# Shaping a nanobody against a Pseudomonas DUF4102 domain

The target is a DUF4102 domain-containing protein from Pseudomonas, of which the sequence shown may be a single domain. The site spans a helix, the adjoining loops and neighbouring strands. The binder is a 119-residue nanobody, and both chains are numbered sequentially, without antibody conventions. All structures and effects described here are computed, and none is confirmed by experiment.

Target sequence: MRVGCVCSLTTKTVEKIIRAGLAGMTNDGDGLYLKVGRSGGASWIFRYKIAGKSRDMGLGGSPEVSLAKAREKAAEARSRSAHQS

Starting nanobody: QVKLEESGGGLVQAGRSLRLSCAASEHIDFGYGMGWFRQAPGKERESVAVISRDGSETSYADSVKGRFTISRDNAKKTLYLQMNSLKPEDTAVYYCAAPDSYDEYGISWGQGTQVTVSS

Folding the sequences together gives this model.
């Protein structure tokens, strides 16, 4: 598939999704997802591929890790993933 | 099989109202929050409204607050969006979103219903 099924997140949208308990992973783009657990709680995930297989890397919990910080961490992880392909 | 099906879209004059419905199949976990999102041409998909599993918590985008109302009927497994005082900037494809019953991390999206508001 492709990159374009992105729901561009904002801090307000992150809060709304968590409060409502919209469980699952919401795509912010470039491999970054907001994951809301079925029991509550939220964390940031970077999804990447190694040898054609998708892998998930935890970037920390929300709100301890902000949207801005999660994007920074994803960018750093993305750079490392590209060099190791 | 369609897991989520939006309906109720159409072409309407500014200032008028529409009511969107989203019918969910058995493959949708109606025990969690759900939401309406929209995507205008050339823009990314944005949150319009979200609602908790029992309807006690609702949240809206600032641009629609006071004009749109999200609701759900858990017995009928249906999500609704009442859209009043529509504006041309509300023109978009509207999607419902809900957790998938079989993919713990999956969010299912409907195919969308077009809302076009003429000035």

At the outset, the nanobody's CDR2 lies against the target helix at Lys16, Arg19 and Ala20. CDR1 and CDR3 meet the target's Gly21 to Met25 stretch and Arg38, while the framework reaches its Cys7, Ser8 and Lys12. Each variant is built on, and compared with, the running best, initially the starting nanobody.

## 1. Glu104Asp/Ile107Val

With Glu104Asp/Ile107Val, predicted binding is greatly reduced. In the starting CDR3, Glu104 makes a backbone hydrogen bond to target Arg38 and Ile107 rests on target Gly24. Both edits remove just one carbon, yet the variant has no reliable placement. Shorter reach may matter, but the two effects cannot be separated.

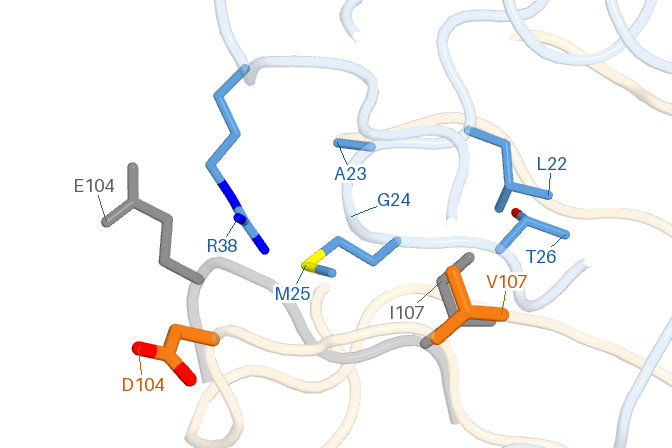
Glu104Asp/Ile107Val near target Gly24 and Arg38, with old side chains in gray, new ones in orange and target residues in blue. Dashes in these pictures mark polar contacts in a single prediction; the text follows the consensus of the predictions, so the two can differ.

## 2. Met34Val/Ala97Tyr/Pro99Phe

Met34Val/Ala97Tyr/Pro99Phe is predicted to be severely damaging. The nanobody's Met34 and Ala97 graze target Leu22, and Pro99 sits against Leu22 and Ala23. Two new aromatic rings plausibly crowd this small hydrophobic patch, although the resulting complex is too uncertain to show a clash.

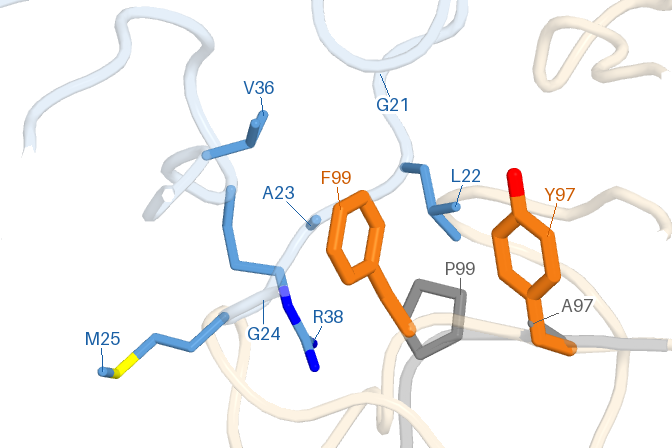
Ala97Tyr and Pro99Phe, overlaid on the earlier pose, near target Leu22 and Ala23.

## 3. Val50His/Tyr105Asp

Val50His/Tyr105Asp is expected to enhance affinity and becomes the running best. In CDR3, Asp105 keeps the tyrosine's packing and backbone hydrogen bond with target Met25, while turning a hydrogen bond to Lys35 into a salt bridge. That pairing may outweigh the like charge of target Asp56 nearby.

In CDR2, Val50 lies against target Lys16 and Ala20, whereas His50 only brushes these, Ile17 and Leu22. Elsewhere, nanobody Ser47 gains target Thr13, Ile107 gains Leu22 and Met25, and Ser52 loses Ala20. Neither edit can be credited alone.

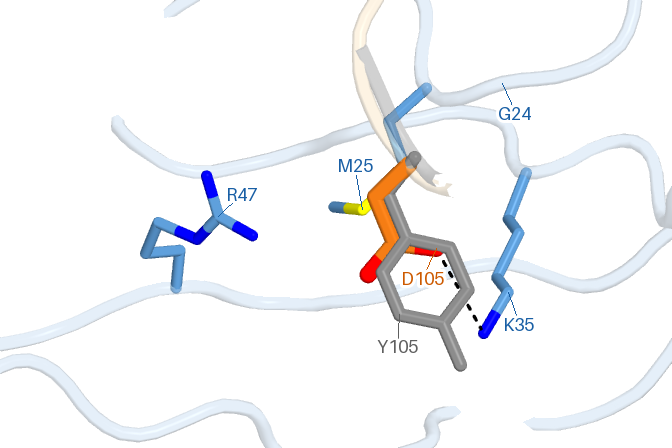
Tyr105Asp beside target Met25, Lys35 and Arg47.

## 4. Arg53Trp

Predicted affinity is far lower with Arg53Trp. Arg53, in CDR2, has only a glancing contact with target Ala20, and the tryptophan variant finds no dependable binding position. So slight a contact does not explain the loss; a bulky ring may disturb the loop itself.

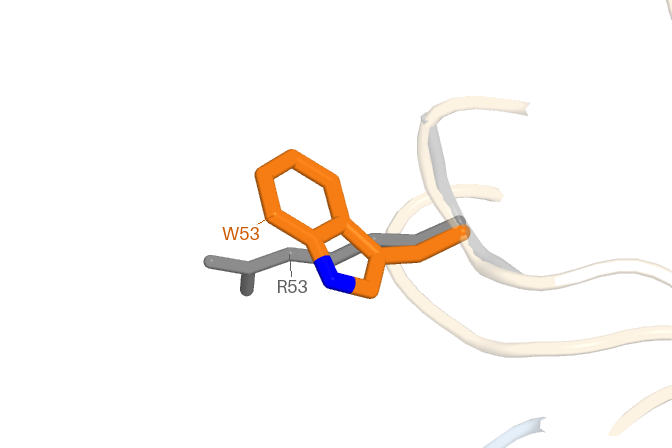
Arg53Trp, overlaid on the earlier pose, with no target residue close enough to draw.

## 5. Ser101Arg

Ser101Arg improves predicted binding and is carried forward. Neither serine nor arginine at this CDR3 position touches the target consistently, though nanobody Ser52 regains its contact with target Ala20. The contacts leave the gain largely unexplained, and any effect is probably indirect.

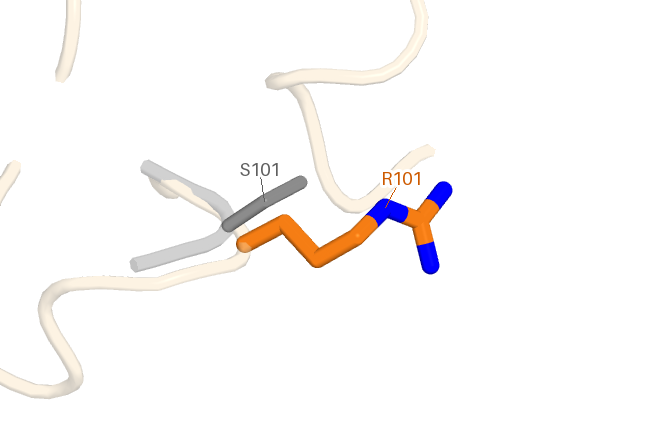
Ser101Arg, with no target residue close enough to draw.

## 6. Asp29Ser/Pro99Ala/Asp100Tyr

For Asp29Ser/Pro99Ala/Asp100Tyr, predicted binding is sharply reduced. In the running best, Asp29 forms a salt bridge with target Arg38, Asp100 makes a backbone hydrogen bond to it, and Pro99 covers target Leu22 and Ala23. Removing two acids beside an arginine, along with a loop-stiffening proline, could explain why no credible complex emerges.

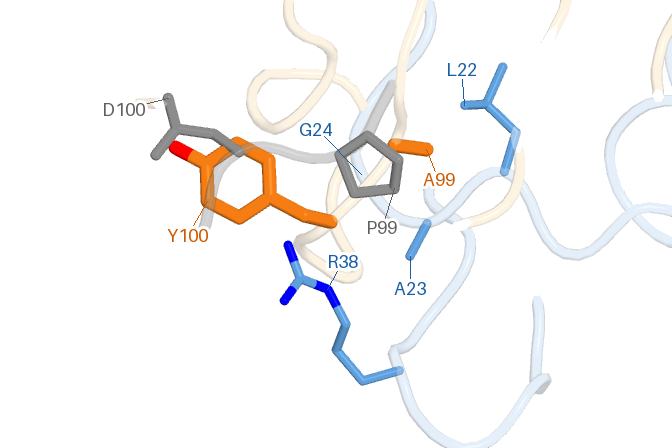
Pro99Ala and Asp100Tyr, overlaid on the earlier pose, near target Leu22, Ala23 and Arg38.

## 7. Ala97Phe

Ala97Phe is expected to reduce affinity drastically. The alanine, at the base of CDR3, just reaches target Leu22; with phenylalanine, the nanobody cannot be placed reliably. This single edit suggests there is no room for a ring, consistent with the earlier variant containing Ala97Tyr.

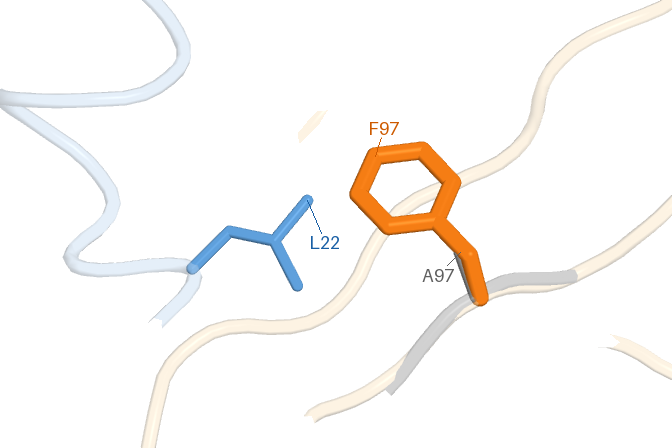
Ala97Phe, overlaid on the earlier pose, beside target Leu22.

## 8. Tyr32Phe/Ser52Asn/Glu57Tyr

Tyr32Phe/Ser52Asn/Glu57Tyr is predicted to be advantageous, and all three edits enter the running best. Phe32 retains the tyrosine's contacts with target Ala23 and Arg38, and Asn52 stays against target Ala20. Glu57, initially salt-bridged to target Arg19, by now only packs against it, whereas Tyr57 lies on both Arg19 and Ala20. A ring suits an arginine's long side chain and an alanine's methyl group, but its share of the gain is not isolated.

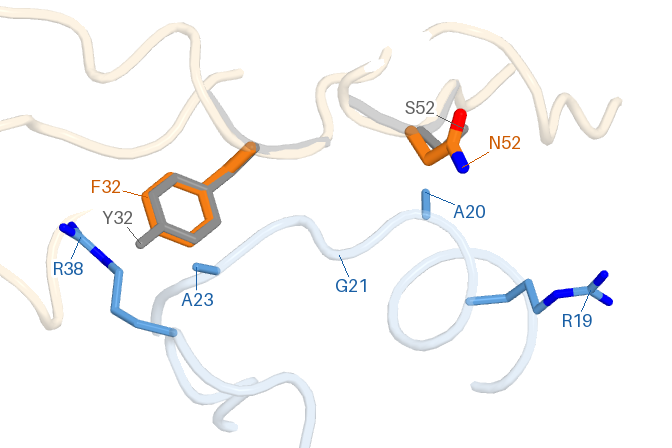
Tyr32Phe and Ser52Asn near target Ala20, Ala23 and Arg38.

## 9. Ile51Phe

Ile51Phe lowers predicted affinity markedly. Ile51, in CDR2, scarcely meets target Ala20, and the variant has no well-defined binding mode. This position usually faces into a nanobody's core, so a larger side chain may displace the neighbours that contact the target helix.

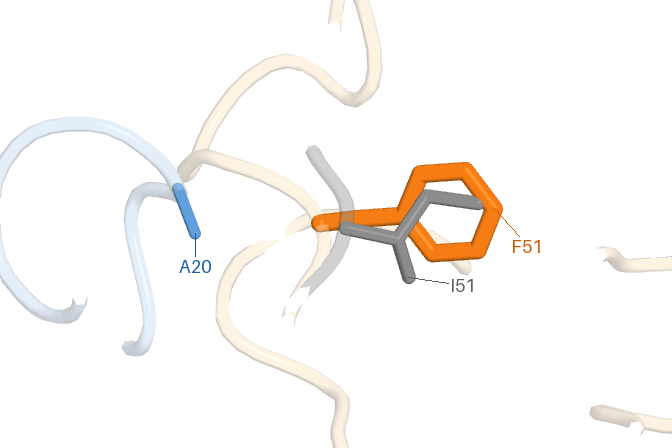
Ile51Phe, overlaid on the earlier pose, near target Ala20.

## 10. Pro99Leu/Ile107Thr

With Pro99Leu/Ile107Thr, predicted binding is much reduced. Pro99 rests on target Leu22 and Ala23, while Ile107 now spans Leu22, Gly24, Met25 and Thr26. Leucine frees the CDR3 backbone and threonine puts a hydroxyl into a largely nonpolar contact. Either could account for the failure to settle on the target.

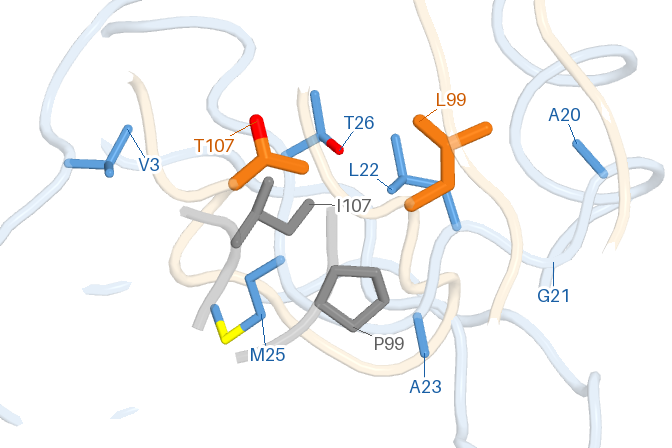
Pro99Leu/Ile107Thr, overlaid on the earlier pose, near target Leu22, Ala23, Met25 and Thr26.

## 11. Phe32Leu/Gly106Pro

The pair Phe32Leu/Gly106Pro is predicted to be highly damaging. Before the change, Phe32 lies against target Ala23 and Arg38, and Gly106 skims Ala23; afterwards the placement is unreliable. Proline may distort the backbone between nanobody Asp105 and Ile107, both of which contact target Met25, though this variant alone cannot assign the cause.

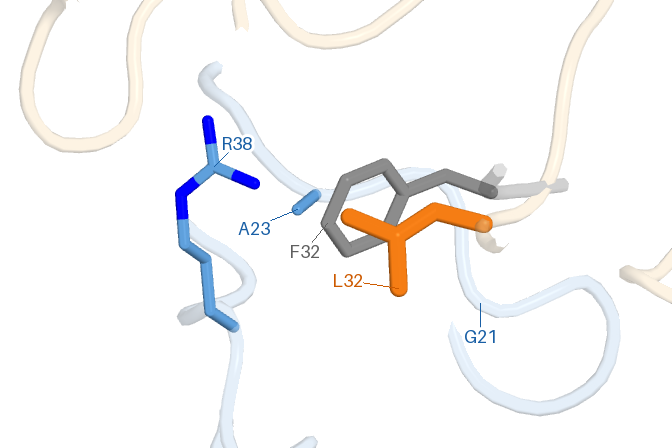
Phe32Leu near target Gly21, Ala23 and Arg38.

## 12. Ser108Arg

Ser108Arg leaves predicted binding essentially unchanged and is not retained. Neither side chain makes a lasting target contact from this end of CDR3, which probably explains why added length and charge matter so little.

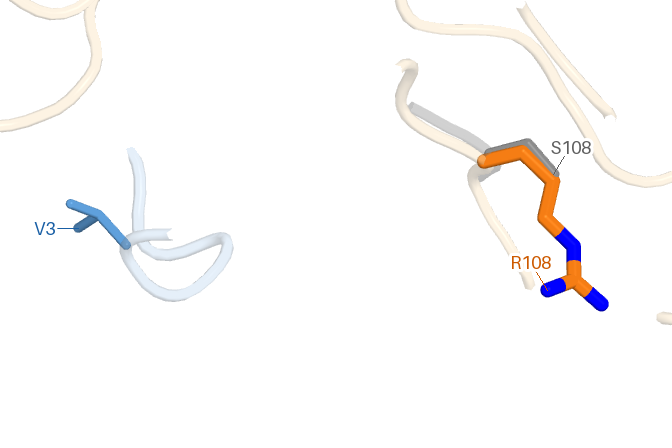
Ser108Arg with target Val3.

## 13. Gly33Tyr/Asp103Ser

Gly33Tyr/Asp103Ser is expected to reduce affinity severely. Gly33, in CDR1, shares a backbone hydrogen bond with target Gly21, while Asp103 only brushes target Arg38. The variant yields no trustworthy complex. A ring could obstruct the close approach of the two backbones, although the lost charge may also contribute.

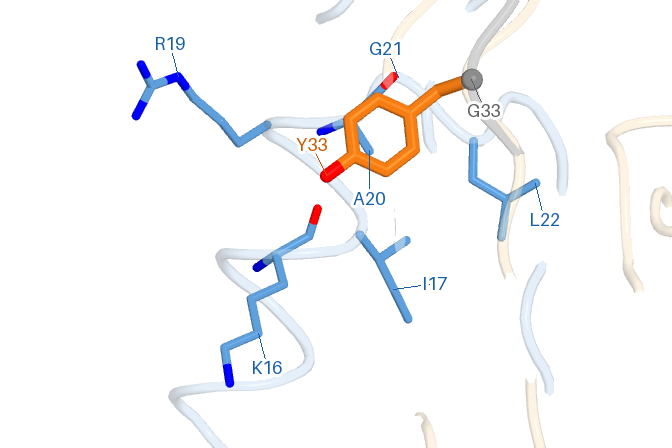
Gly33Tyr, overlaid on the earlier pose, near target Ala20, Gly21 and Leu22.

## 14. Phe32Leu

On its own, Phe32Leu is predicted to be tolerated, with no clear gain, so Phe32 stays. Leucine keeps the contact with target Arg38 but loses Ala23, while nanobody His50 gains packing on target Ala20. A ring thus appears dispensable here, which points to Gly106Pro, alone or in combination, as the source of the loss in variant 11.

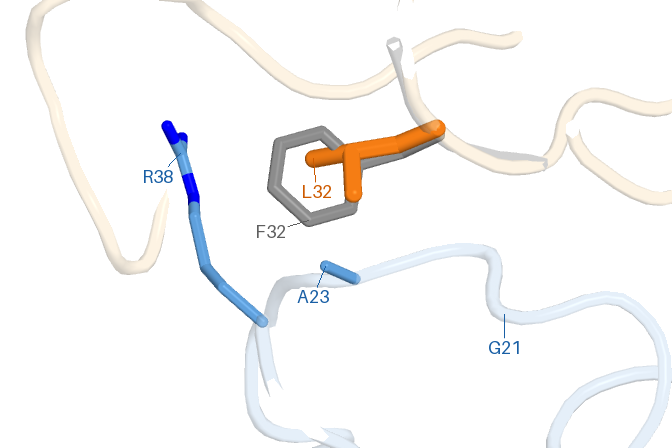
Phe32Leu beside target Gly21, Ala23 and Arg38.

## 15. Gly33Pro/Asp105Glu

After Gly33Pro/Asp105Glu, predicted affinity is far lower. The original residues make backbone hydrogen bonds to target Gly21 and Met25 respectively, and Asp105 also pairs with target Lys35. Proline lacks an amide hydrogen and restricts the backbone, while the longer glutamate might approach target Asp56. With no secure model of the complex, both explanations remain open.

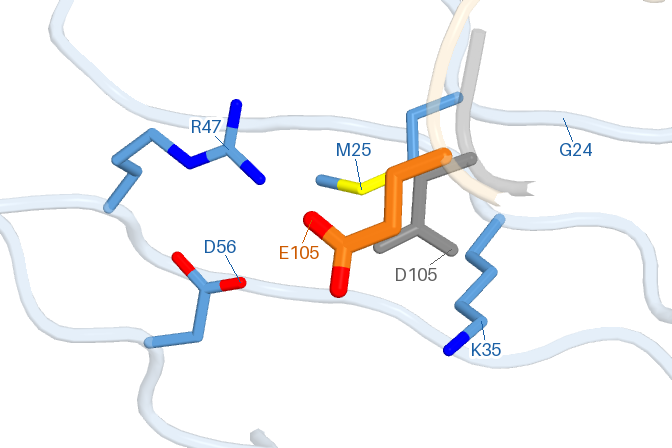
Asp105Glu, overlaid on the earlier pose, near target Met25, Lys35 and Asp56.

## 16. Asp103Ile/Ser108Thr

Predicted binding is about the same with Asp103Ile/Ser108Thr, and the running best stands. Ile103 grazes target Arg38 as the aspartate does, and position 108 still makes no stable contact. Nanobody Arg45 gains packing on target Cys7, and Asp105 packs on Lys35 and is no longer close to Asp56, without net benefit. The charge at 103 seems unnecessary, making Gly33Tyr the likelier cause in variant 13.

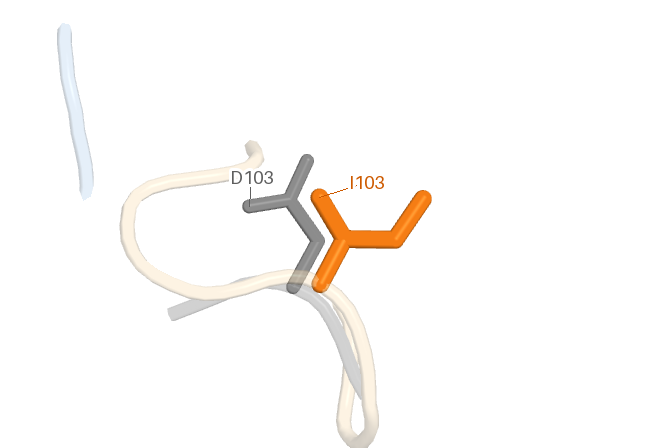
Asp103Ile, with no target residue close enough to draw.

## 17. Gly33Leu

Gly33Leu is predicted to be very damaging. The glycine hydrogen-bonds to the backbone of target Gly21, whereas the leucine variant has no convincing position on the target. Together with the tyrosine and proline variants, this isolated edit suggests that the site needs glycine's small size or backbone freedom.

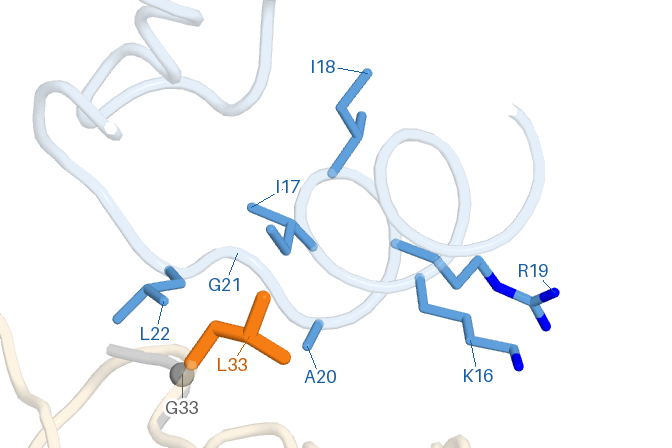
Gly33Leu, overlaid on the earlier pose, near target Ile17, Ala20, Gly21 and Leu22.

## The resulting design and what the target favors

The overall best is variant 8, carrying Tyr32Phe/Val50His/Ser52Asn/Glu57Tyr/Ser101Arg/Tyr105Asp. Its predicted binding is far better than the starting nanobody's, and its interface is modelled with confidence.

Final nanobody: QVKLEESGGGLVQAGRSLRLSCAASEHIDFGFGMGWFRQAPGKERESVAHINRDGSYTSYADSVKGRFTISRDNAKKTLYLQMNSLKPEDTAVYYCAAPDRYDEDGISWGQGTQVTVSS

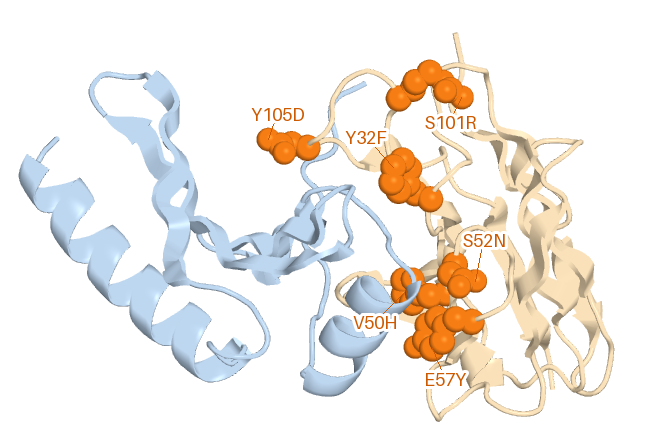
The whole final complex, with the target in pale blue, the nanobody in pale orange and side chains that differ from the start as orange spheres.

The predictions favor a close fit around the target's Gly21 to Met25 stretch. On the nanobody, this means glycine at 33 for the backbone hydrogen bond and a small residue at 97. Pro99, Gly106 and the hydrophobic Ile107 also appear worth keeping, although they are only ever changed alongside other residues.

Around this centre, the favored design pairs acids with the target's basic residues: Asp29 with Arg38, Asp62 with Lys12 and Asp105 with Lys35. Against the target helix it places His50 on Ile17, Asn52 on Ala20 and an aromatic Tyr57 across Arg19 and Ala20. Framework Phe37, Arg45 and Trp109, never varied, cover the target's Cys5 to Ser8 loop.

Nanobody position 32 accepts phenylalanine or leucine, positions 103 and 108 appear permissive, and arginine is favored at 101 despite having no steady contact. The predictions disfavor bulk at 33 and 97, aromatic replacements for Ile51 or Arg53 and, less certainly, new prolines at 33 or 106. A residue that hardly touches this target is not necessarily free to change.